# Tuning a minibinder against a YhcG N-terminal domain

Our starting design is a 70-residue, three-helix minibinder against a YhcG N-terminal domain-containing protein from Bacteroidota.

Target sequence: MSNAKHMSKIIQDGDYNDLVSKISTRYTDGQYQAVRAVNIGLLDTYWQIGQYIVEFEQGGSERATYGKALINNLSDDLSVIHGKGFSRSNLIYMRLLYLEYPISEKPSHLLSWSHYVELLKIDDKLERNFYEQQSIIEKWSIPELKRQNN

Starting design: QSLYEKFGFESEEEFRADHRKFLEDHESNLEGFEEAQASGELSEEEQEDVQLYIDSYRAMIAEIEEYLAQ

Structure prediction before any mutation:
């Protein structure tokens, strides 16, 4: 018992530092490529950051103790490194993006990050998927999406 | 349950402070698209796509600004 608890405690800090490093590397790579495929690059970057956050949360009960503090810590640490891009709300939406659009249903490059932020406010998955598809087909603006969702 | 509670914030004040950063995040993304458009290097089709993205970011920025003004 003591050895297992000791190893769990040691792993916890190292795992968090790996998470910060993975997010920072992916973000820097995404920024470097943003000019060539700006929207595609942003959506793919945010989706993968969401993946990193969710997988860290699922990595064991020791990681679960970060809870609400995980997003707060990430926002603070990544803001020190990169300046902009890592408000707590932005990170929450990146996490939600991955949860709601898994690899078999990744976001469409035809819609912006702003569209997905608005779509992710819709709780019902079937309703959200309907509005996503209609936004793609009809090329809805954000005001049009908001009117239709009402 | 208020939106700030749903997102795990402790108060509306904390949520509003974060939304000022969230606004900056969107403004930063918008600047990137605006710089790409201003480069003069985009094809006509790319210009149409970039304009759609620019319009979407401007609309979201306006939405956040409206919230913050209340």
């Amino acid at each position: 018992m003591s050895n297992a608890k000791h190893m769990s405690k040691i792993i916890q800090d190292g795992d968090y530092n790996d998470l910060v490093s993975k997010i920072s590397t992916r973000y820097t790579d995404g920024q470097y490529q943003a000019v060539r495929a700006v929207n595609i690059g942003l959506l793919d970057t945010y989706w993968q950051i969401g993946q990193y956050i969710v997988e860290f949360e699922q990595g064991g009960s020791e990681r679960a103790t970060y809870g609400k503090a995980l997003i707060n810590n990430l926002s603070d640490d990544l803001s020190v490194i990169h300046g902009k891009g890592f408000s707590r709300s932005n990170l929450i939406y990146m996490r939600l993006l991955y949860l709601e659009y898994p690899i078999s249903e990744k976001p469409s490059h035809l819609l912006s990050w702003s569209h997905y932020v608005e779509l992710l406010k819709i709780d019902d998955k079937l309703e959200r998927n309907f509005y996503e598809q209609q936004s793609i087909i009809e090329k809805w603006s954000i005001p049009e999406l908001k009117r239709q969702n009402n | 349950q208020s939106l700030y509670e749903k997102f795990g914030f402790e108060s509306e004040e904390e949520f509003r402070a974060d939304h000022r950063k969230f606004l900056e995040d969107h403004e930063s993304n918008l600047e990137g698209f605006e710089e790409a458009q201003a480069s003069g290097e985009l094809s006509e089709e790319e210009q149409e796509d970039v304009q759609l993205y620019i319009d979407s970011y401007r609309a979201m920025i306006a939405e956040i600004e409206e919230y913050l003004a209340q």

The binder's second helix runs along the target's Lys84 to Asn90 stretch, its third lies across target Ser112 to Lys121, and its first reaches target Ile92 and Tyr93. All structures and binding effects here come from computation rather than measurement.

Every mutation is in the binder, and each mutant is built on and compared with the current lead.

## 1. p.Phe9Tyr and p.Glu63Lys

Problem: Binder Phe9 rests against target Arg88, while Glu63 forms salt bridges with target Lys121 and Lys146. Where does this mutant stand against the starting design?

Solution: Far behind, in the prediction, with no reliable placement on the target. Lys63 would face positive charges, a plausible cause, though Tyr9 may contribute.

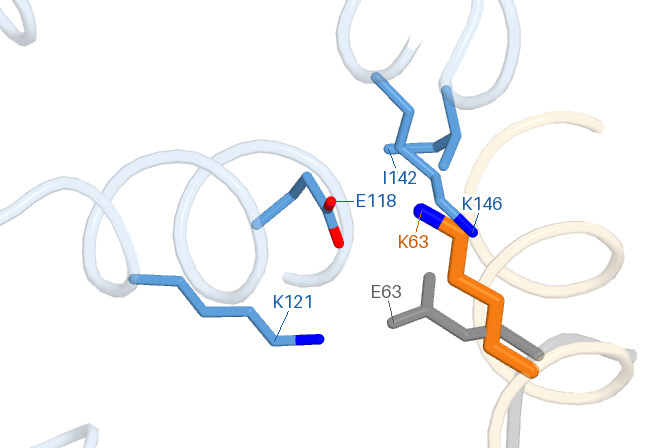
p.Glu63Lys overlaid on the earlier pose near target Glu118, Lys121 and Lys146, with the old side chain gray, the new one orange and target residues blue. Each close-up shows one of several predicted models, with close polar atoms joined by dashes; the text goes by what most predictions agree on, which may be fewer bonds.

## 2. p.Phe7Lys and p.Ser56Asp

Problem: Binder Phe7 lies against target Ile92 and Tyr93, and Ser56 hydrogen-bonds to target Ser112. Is binding gained or reduced?

Solution: Gained, as modelled, so this becomes the current lead. Lys7 only grazes its neighbours, but Asp56 adds hydrogen bonds to target His115 and the Ile142 backbone. Binder His26 also bonds to target Ser114. These polar links may outweigh the lost ring and a broken salt bridge from binder Lys6 to target Asp123.

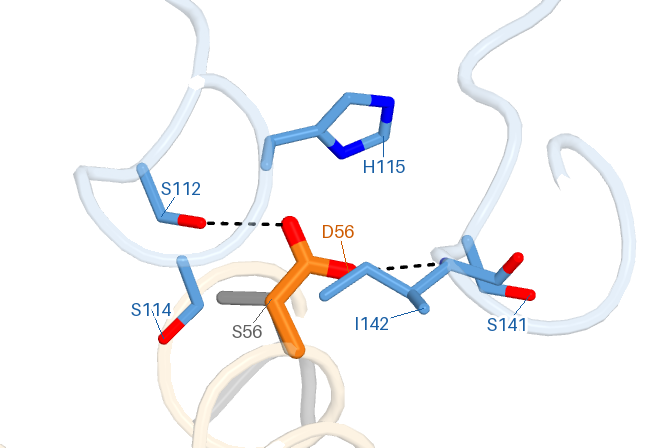
p.Ser56Asp beside target Ser112, His115 and Ile142.

## 3. p.Asp18Tyr, p.Asp56Glu, p.Tyr57Thr and p.Met60Gly

Problem: Binder Asp18 hydrogen-bonds to target Arg88 and Ser89, and Asp56 to target Ser112 and His115. Tyr57 and Met60 cover target Ser114, with Met60 extending to Val117. Is binding impaired?

Solution: Yes, severely, by prediction, and no dependable complex emerges. Losing Asp18's carboxylate and shrinking two large side chains could each hurt, and glycine tends to destabilise helices.

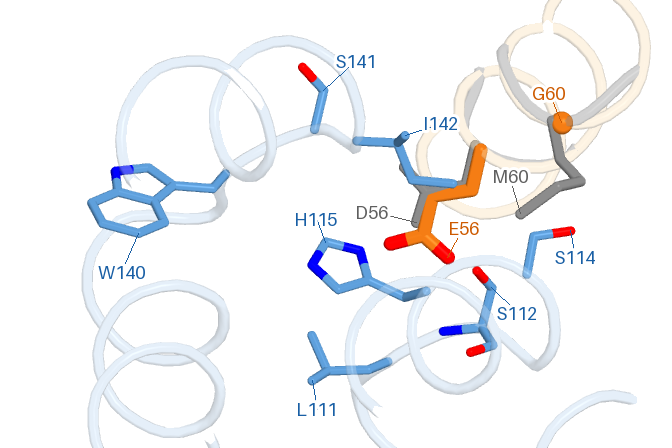
p.Asp56Glu and p.Met60Gly overlaid on the earlier pose near target Ser112, Ser114 and His115.

## 4. p.Ser28Asp, p.Ala36Leu, p.Leu52Phe and p.Asp56Ser

Problem: Binder Ser28 and Ala36 skim target Lys84 and Val35, respectively. Leu52 meets target Lys139, and Asp56 bonds to target Ser112, His115 and Ile142. Should we expect improvement?

Solution: Yes, improvement is expected, and all four carry forward. Asp28 settles against target Lys84, Leu36 against Val35 and Val38, and Phe52 against Leu111, His115 and Lys139. The restored Ser56 keeps the bond to target Ser112. Broader nonpolar coverage probably helps, though no mutation can be credited alone.

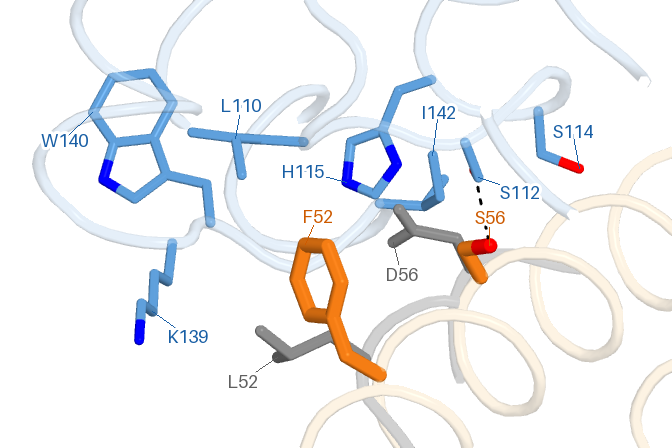
p.Asp56Ser and p.Leu52Phe near target Ser112, His115 and Lys139.

## 5. p.Glu46Gln and p.Asp49Glu

Problem: Binder Glu46 contacts target Tyr32 and Val35 and bonds to the Ala34 backbone. Asp49 pairs with target Arg36. How would these mutations change engagement?

Solution: They weaken predicted engagement. Glu49 retains the salt bridge, but Gln46 holds only target Tyr32, and binder His26 loses its bond to target Ser114. These small losses may add up.

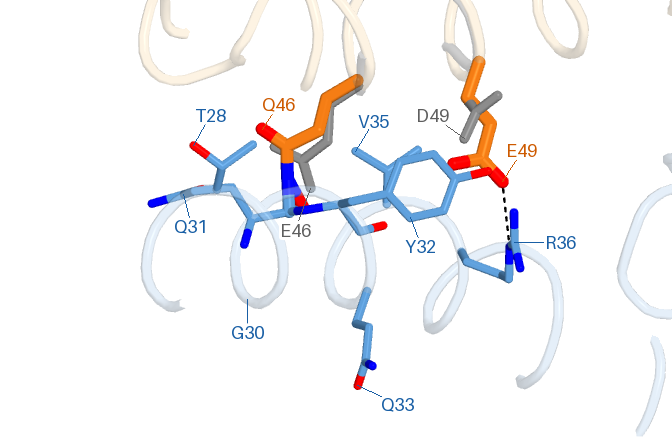
p.Glu46Gln and p.Asp49Glu near target Tyr32, Val35 and Arg36.

## 6. p.Phe33Leu and p.Glu46Gln

Problem: Binder Phe33 leans on target Val38 and Asn39, while Glu46 sits by target Tyr32, Ala34 and Val35. Could you say whether this change is favourable?

Solution: No, it is computed to be strongly unfavourable. Leu33 hardly reaches target Val38, and Gln46 finds no stable partner. The previous mutant also carried Gln46 and fell less, which suggests that Phe33's bulk matters.

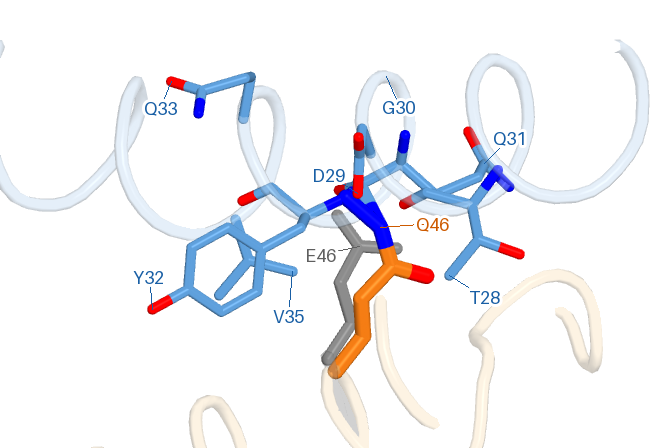
p.Glu46Gln near target Tyr32 and Val35.

## 7. p.Lys21Gln, p.Phe22Trp, p.Leu42Asp and p.Glu63Gln

Problem: Binder Lys21 touches target Ser87, and Phe22 nestles among target Ser89, Asn90, Tyr93 and Val117. Leu42 meets target Val35, and Glu63 pairs with target Lys121 and Lys146. Where does this mutant stand?

Solution: Far behind the current lead, as predicted, with its position unresolved. Tryptophan may crowd Phe22's site, aspartate is a poor partner for valine, and Gln63 cannot form salt bridges.

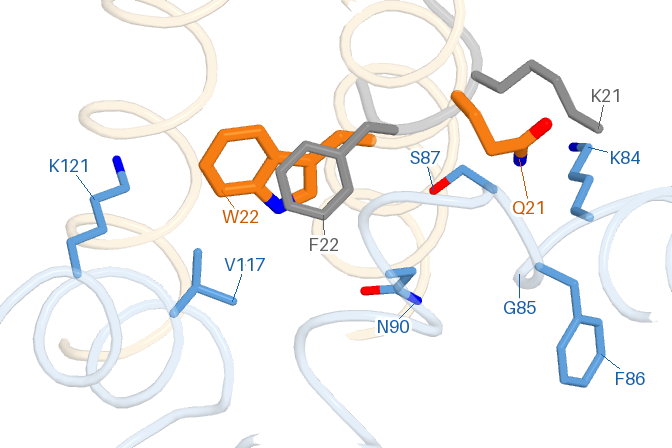
p.Phe22Trp and p.Lys21Gln overlaid on the earlier pose near target Ser87, Asn90 and Val117.

## 8. p.Lys7Glu and p.Tyr57Lys

Problem: Binder Lys7 brushes target Ile92, Tyr93 and Leu96, while Tyr57 spans target Ser112, Trp113 and Ser114. Is binding gained or reduced?

Solution: Sharply reduced in the model, which gives no trustworthy arrangement. Since Lys7 makes little contact, replacing Tyr57's flat ring with a flexible, charged chain seems the likelier cause.

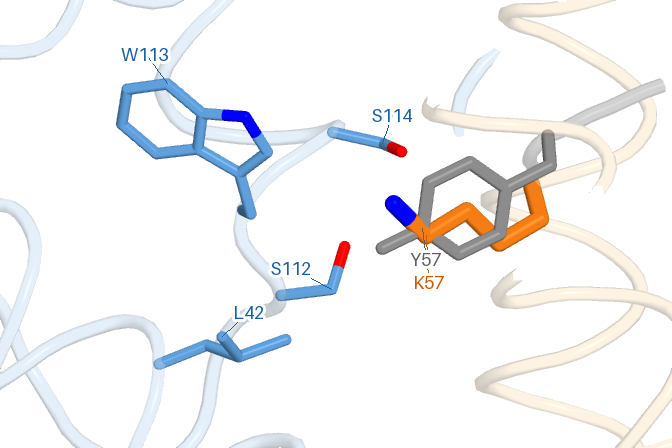
p.Tyr57Lys near target Ser112, Trp113 and Ser114.

## 9. p.Glu46Ser and p.Ser56Phe

Problem: Binder Glu46 reaches target Tyr32, Ala34 and Val35. Ser56 bonds to target Ser112 and touches Ile142. Is binding impaired?

Solution: Yes, heavily, according to the prediction, and the docking is uncertain. Position 56 has accommodated serine and aspartate, so a phenyl ring may be too large. Ser46 may also fall short of its partners.

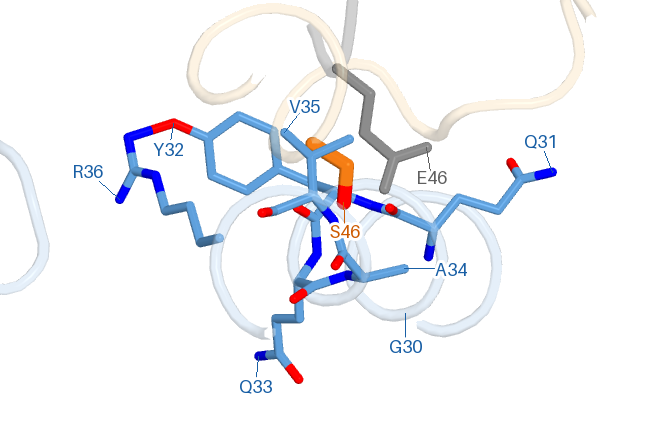
p.Glu46Ser overlaid on the earlier pose near target Tyr32, Ala34 and Val35.

## 10. p.Glu10Phe, p.Ser43Lys, p.Tyr57Ile and p.Met60Ile

Problem: In the binder's loops, Glu10 has no lasting target partner and Ser43 grazes target Tyr32. Tyr57 covers target Ser112 to Ser114, and Met60 lies over target Ser114, Val117 and Glu118. Should we expect improvement?

Solution: No, expect a steep decline, with no convincing bound structure. Isoleucine branches close to the backbone and may reproduce neither tyrosine's flat face nor methionine's reach.

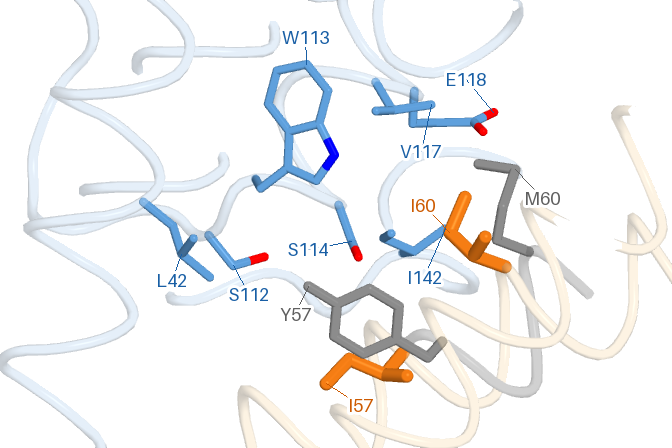
p.Met60Ile and p.Tyr57Ile near target Trp113, Ser114 and Val117.

## 11. p.Phe22Gln and p.Tyr57Thr

Problem: Binder Phe22 sits against target Ser89, Asn90, Tyr93 and Val117, and Tyr57 against target Ser112 to Ser114. How would engagement change?

Solution: Modelled engagement weakens greatly, and the binder cannot be placed with confidence. Both aromatic rings give way to smaller polar groups, probably stripping packing from the middle of the interface.

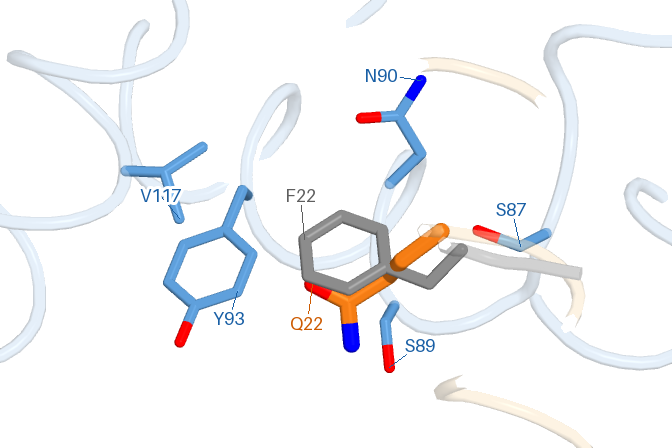
p.Phe22Gln overlaid on the earlier pose near target Ser89, Asn90, Tyr93 and Val117.

## 12. p.Phe52Leu and p.Tyr57Thr

Problem: Binder Phe52 contacts target Leu111, His115 and Lys139, while Tyr57 lies along target Ser112 to Ser114. Is this change favourable?

Solution: No, the prediction is very unfavourable. Leu52 touches target His115 and Ser141 instead, and Thr57 scarcely meets target Ser114. A new salt bridge from binder Glu48 to target Lys139 does not compensate. Earlier leads managed with Leu52, so suspicion falls mainly on losing Tyr57.

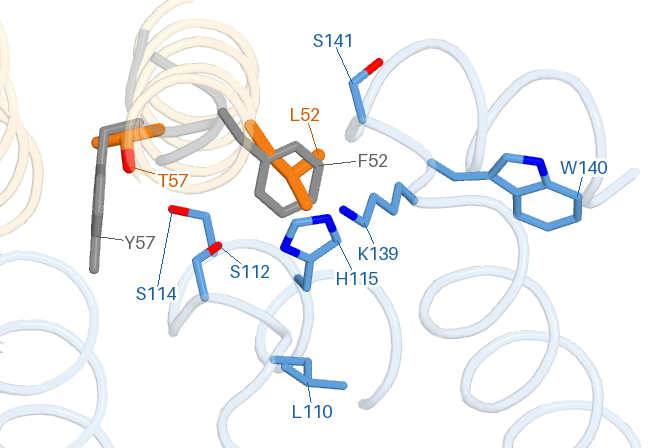
p.Phe52Leu and p.Tyr57Thr near target Ser114, His115, Lys139 and Ser141.

## 13. p.Glu14Gln and p.Met60Leu

Problem: Binder Glu14 forms a salt bridge with target Arg88, and Met60 contacts target Ser114, Val117 and Glu118. Where does this mutant stand?

Solution: Far behind the current lead in predicted binding. Gln14 loses the bridge, binder Phe9 leaves target Arg88, and binder Asp18 loses its bonds to the target's Arg88 and Ser89 backbone. Leu60 misses target Glu118. Although binder Lys7 gains a bridge to target Asp123, the loosened grip around Arg88 plausibly costs more.

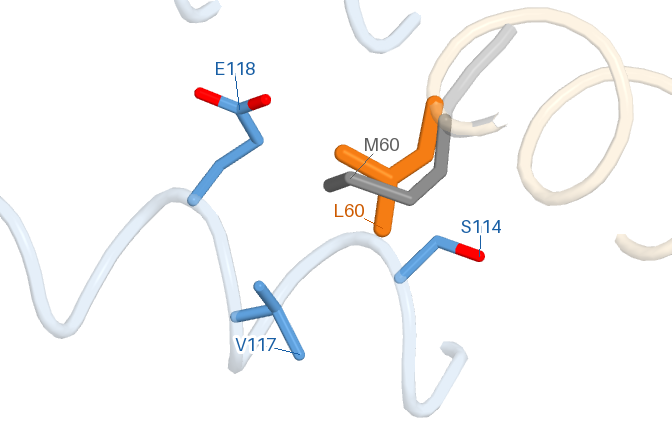
p.Met60Leu near target Ser114, Val117 and Glu118.

## 14. p.Glu14Tyr and p.Tyr57His

Problem: Binder Glu14 pairs with target Arg88, and Tyr57 rests across target Ser112 to Ser114. Is binding gained or reduced?

Solution: Greatly reduced, as computed, with no credible binding mode. Tyr14 lacks the charge to pair with arginine, and histidine's smaller, more polar ring may be a poor substitute at 57.

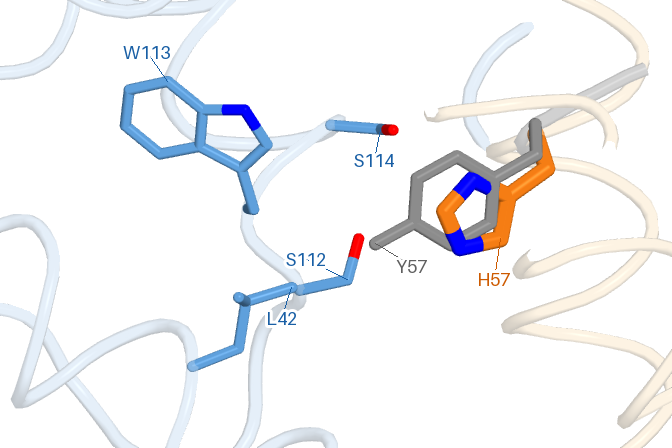
p.Tyr57His near target Ser112, Trp113 and Ser114.

## 15. p.Lys7Leu and p.His26Phe

Problem: Binder Lys7 lightly touches target Ile92, Tyr93 and Leu96, while His26 hydrogen-bonds to target Ser114. Is binding impaired?

Solution: Not at all; predicted binding is enhanced, making this the current lead. Leu7 fits against target Ile92 and Tyr93, and Phe26 against target Trp113 and Ser114. Binder Lys6 regains its bridge to target Asp123. Both new side chains meet partly hydrophobic surfaces, which may repay the lost hydrogen bond.

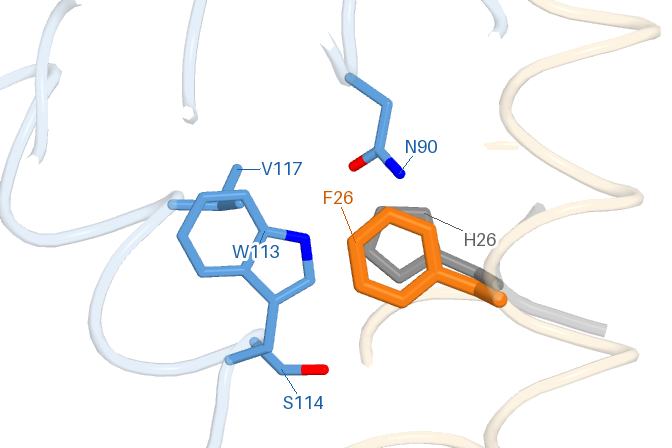
p.His26Phe beside target Trp113 and Ser114.

## 16. p.Asp49Thr and p.Tyr53Phe

Problem: Binder Asp49 pairs with target Arg36. Tyr53 contacts target Val35, Asn39 and Ser112, and hydrogen-bonds to Asn39 and the backbone of His109 and Leu110. Should we expect improvement?

Solution: No, expect no meaningful change, so the current lead stays. Thr49 trades the salt bridge for contact with target Val35, while Phe53 keeps the packing without the hydrogen bonds. Those polar links may bring little net benefit, since forming them means shedding water.

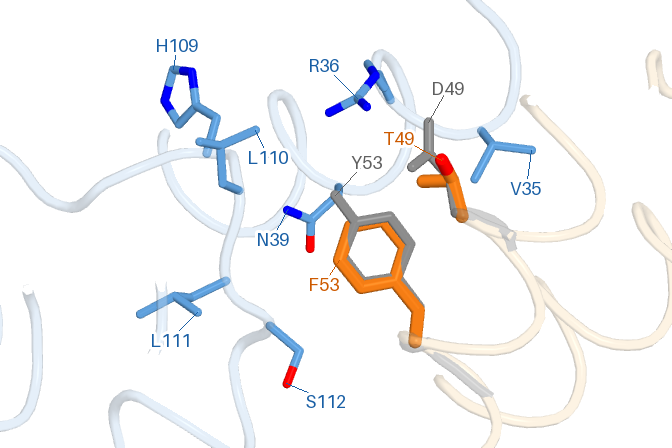
p.Tyr53Phe and p.Asp49Thr near target Val35, Arg36, Asn39 and His109.

## What this target wants

The best design is mutant 15, predicted to bind far better than the start through a confidently modelled interface. It carries p.Phe7Leu, p.His26Phe, p.Ser28Asp, p.Ala36Leu and p.Leu52Phe.

Final design: QSLYEKLGFESEEEFRADHRKFLEDFEDNLEGFEELQASGELSEEEQEDVQFYIDSYRAMIAEIEEYLAQ

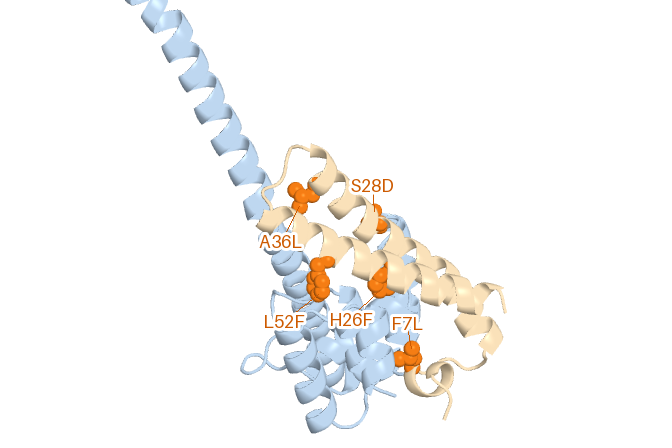
The final complex, with the target pale blue, the binder pale orange and side chains that differ from the start as orange spheres.

Because mutations always came in groups, the lessons for individual positions are inferences. The predictions favor an aromatic centre: binder Phe22 against target Tyr93, with Phe26 and Tyr57 against target Trp113. Around it, they favor Met60 over target Val117, Phe33 and Leu36 by target Val38 and Val35, Phe52 by target Leu111, and Leu7 by target Ile92.

They also favor keeping acids opposite the target's basic patches, with binder Glu14 and Asp18 at Arg88 and Glu63 at Lys121 and Lys146. Binder position 56 appears to need a small polar side chain for target Ser112, while positions 49 and 53 look more forgiving.

The changes to avoid, on these predictions, are adding bulk at 56, removing charge at 14 or 63, and replacing Phe22, Phe33, Glu46, Met60 or Tyr57. The warning recurs most often for Tyr57, as every mutant lacking it falls far behind.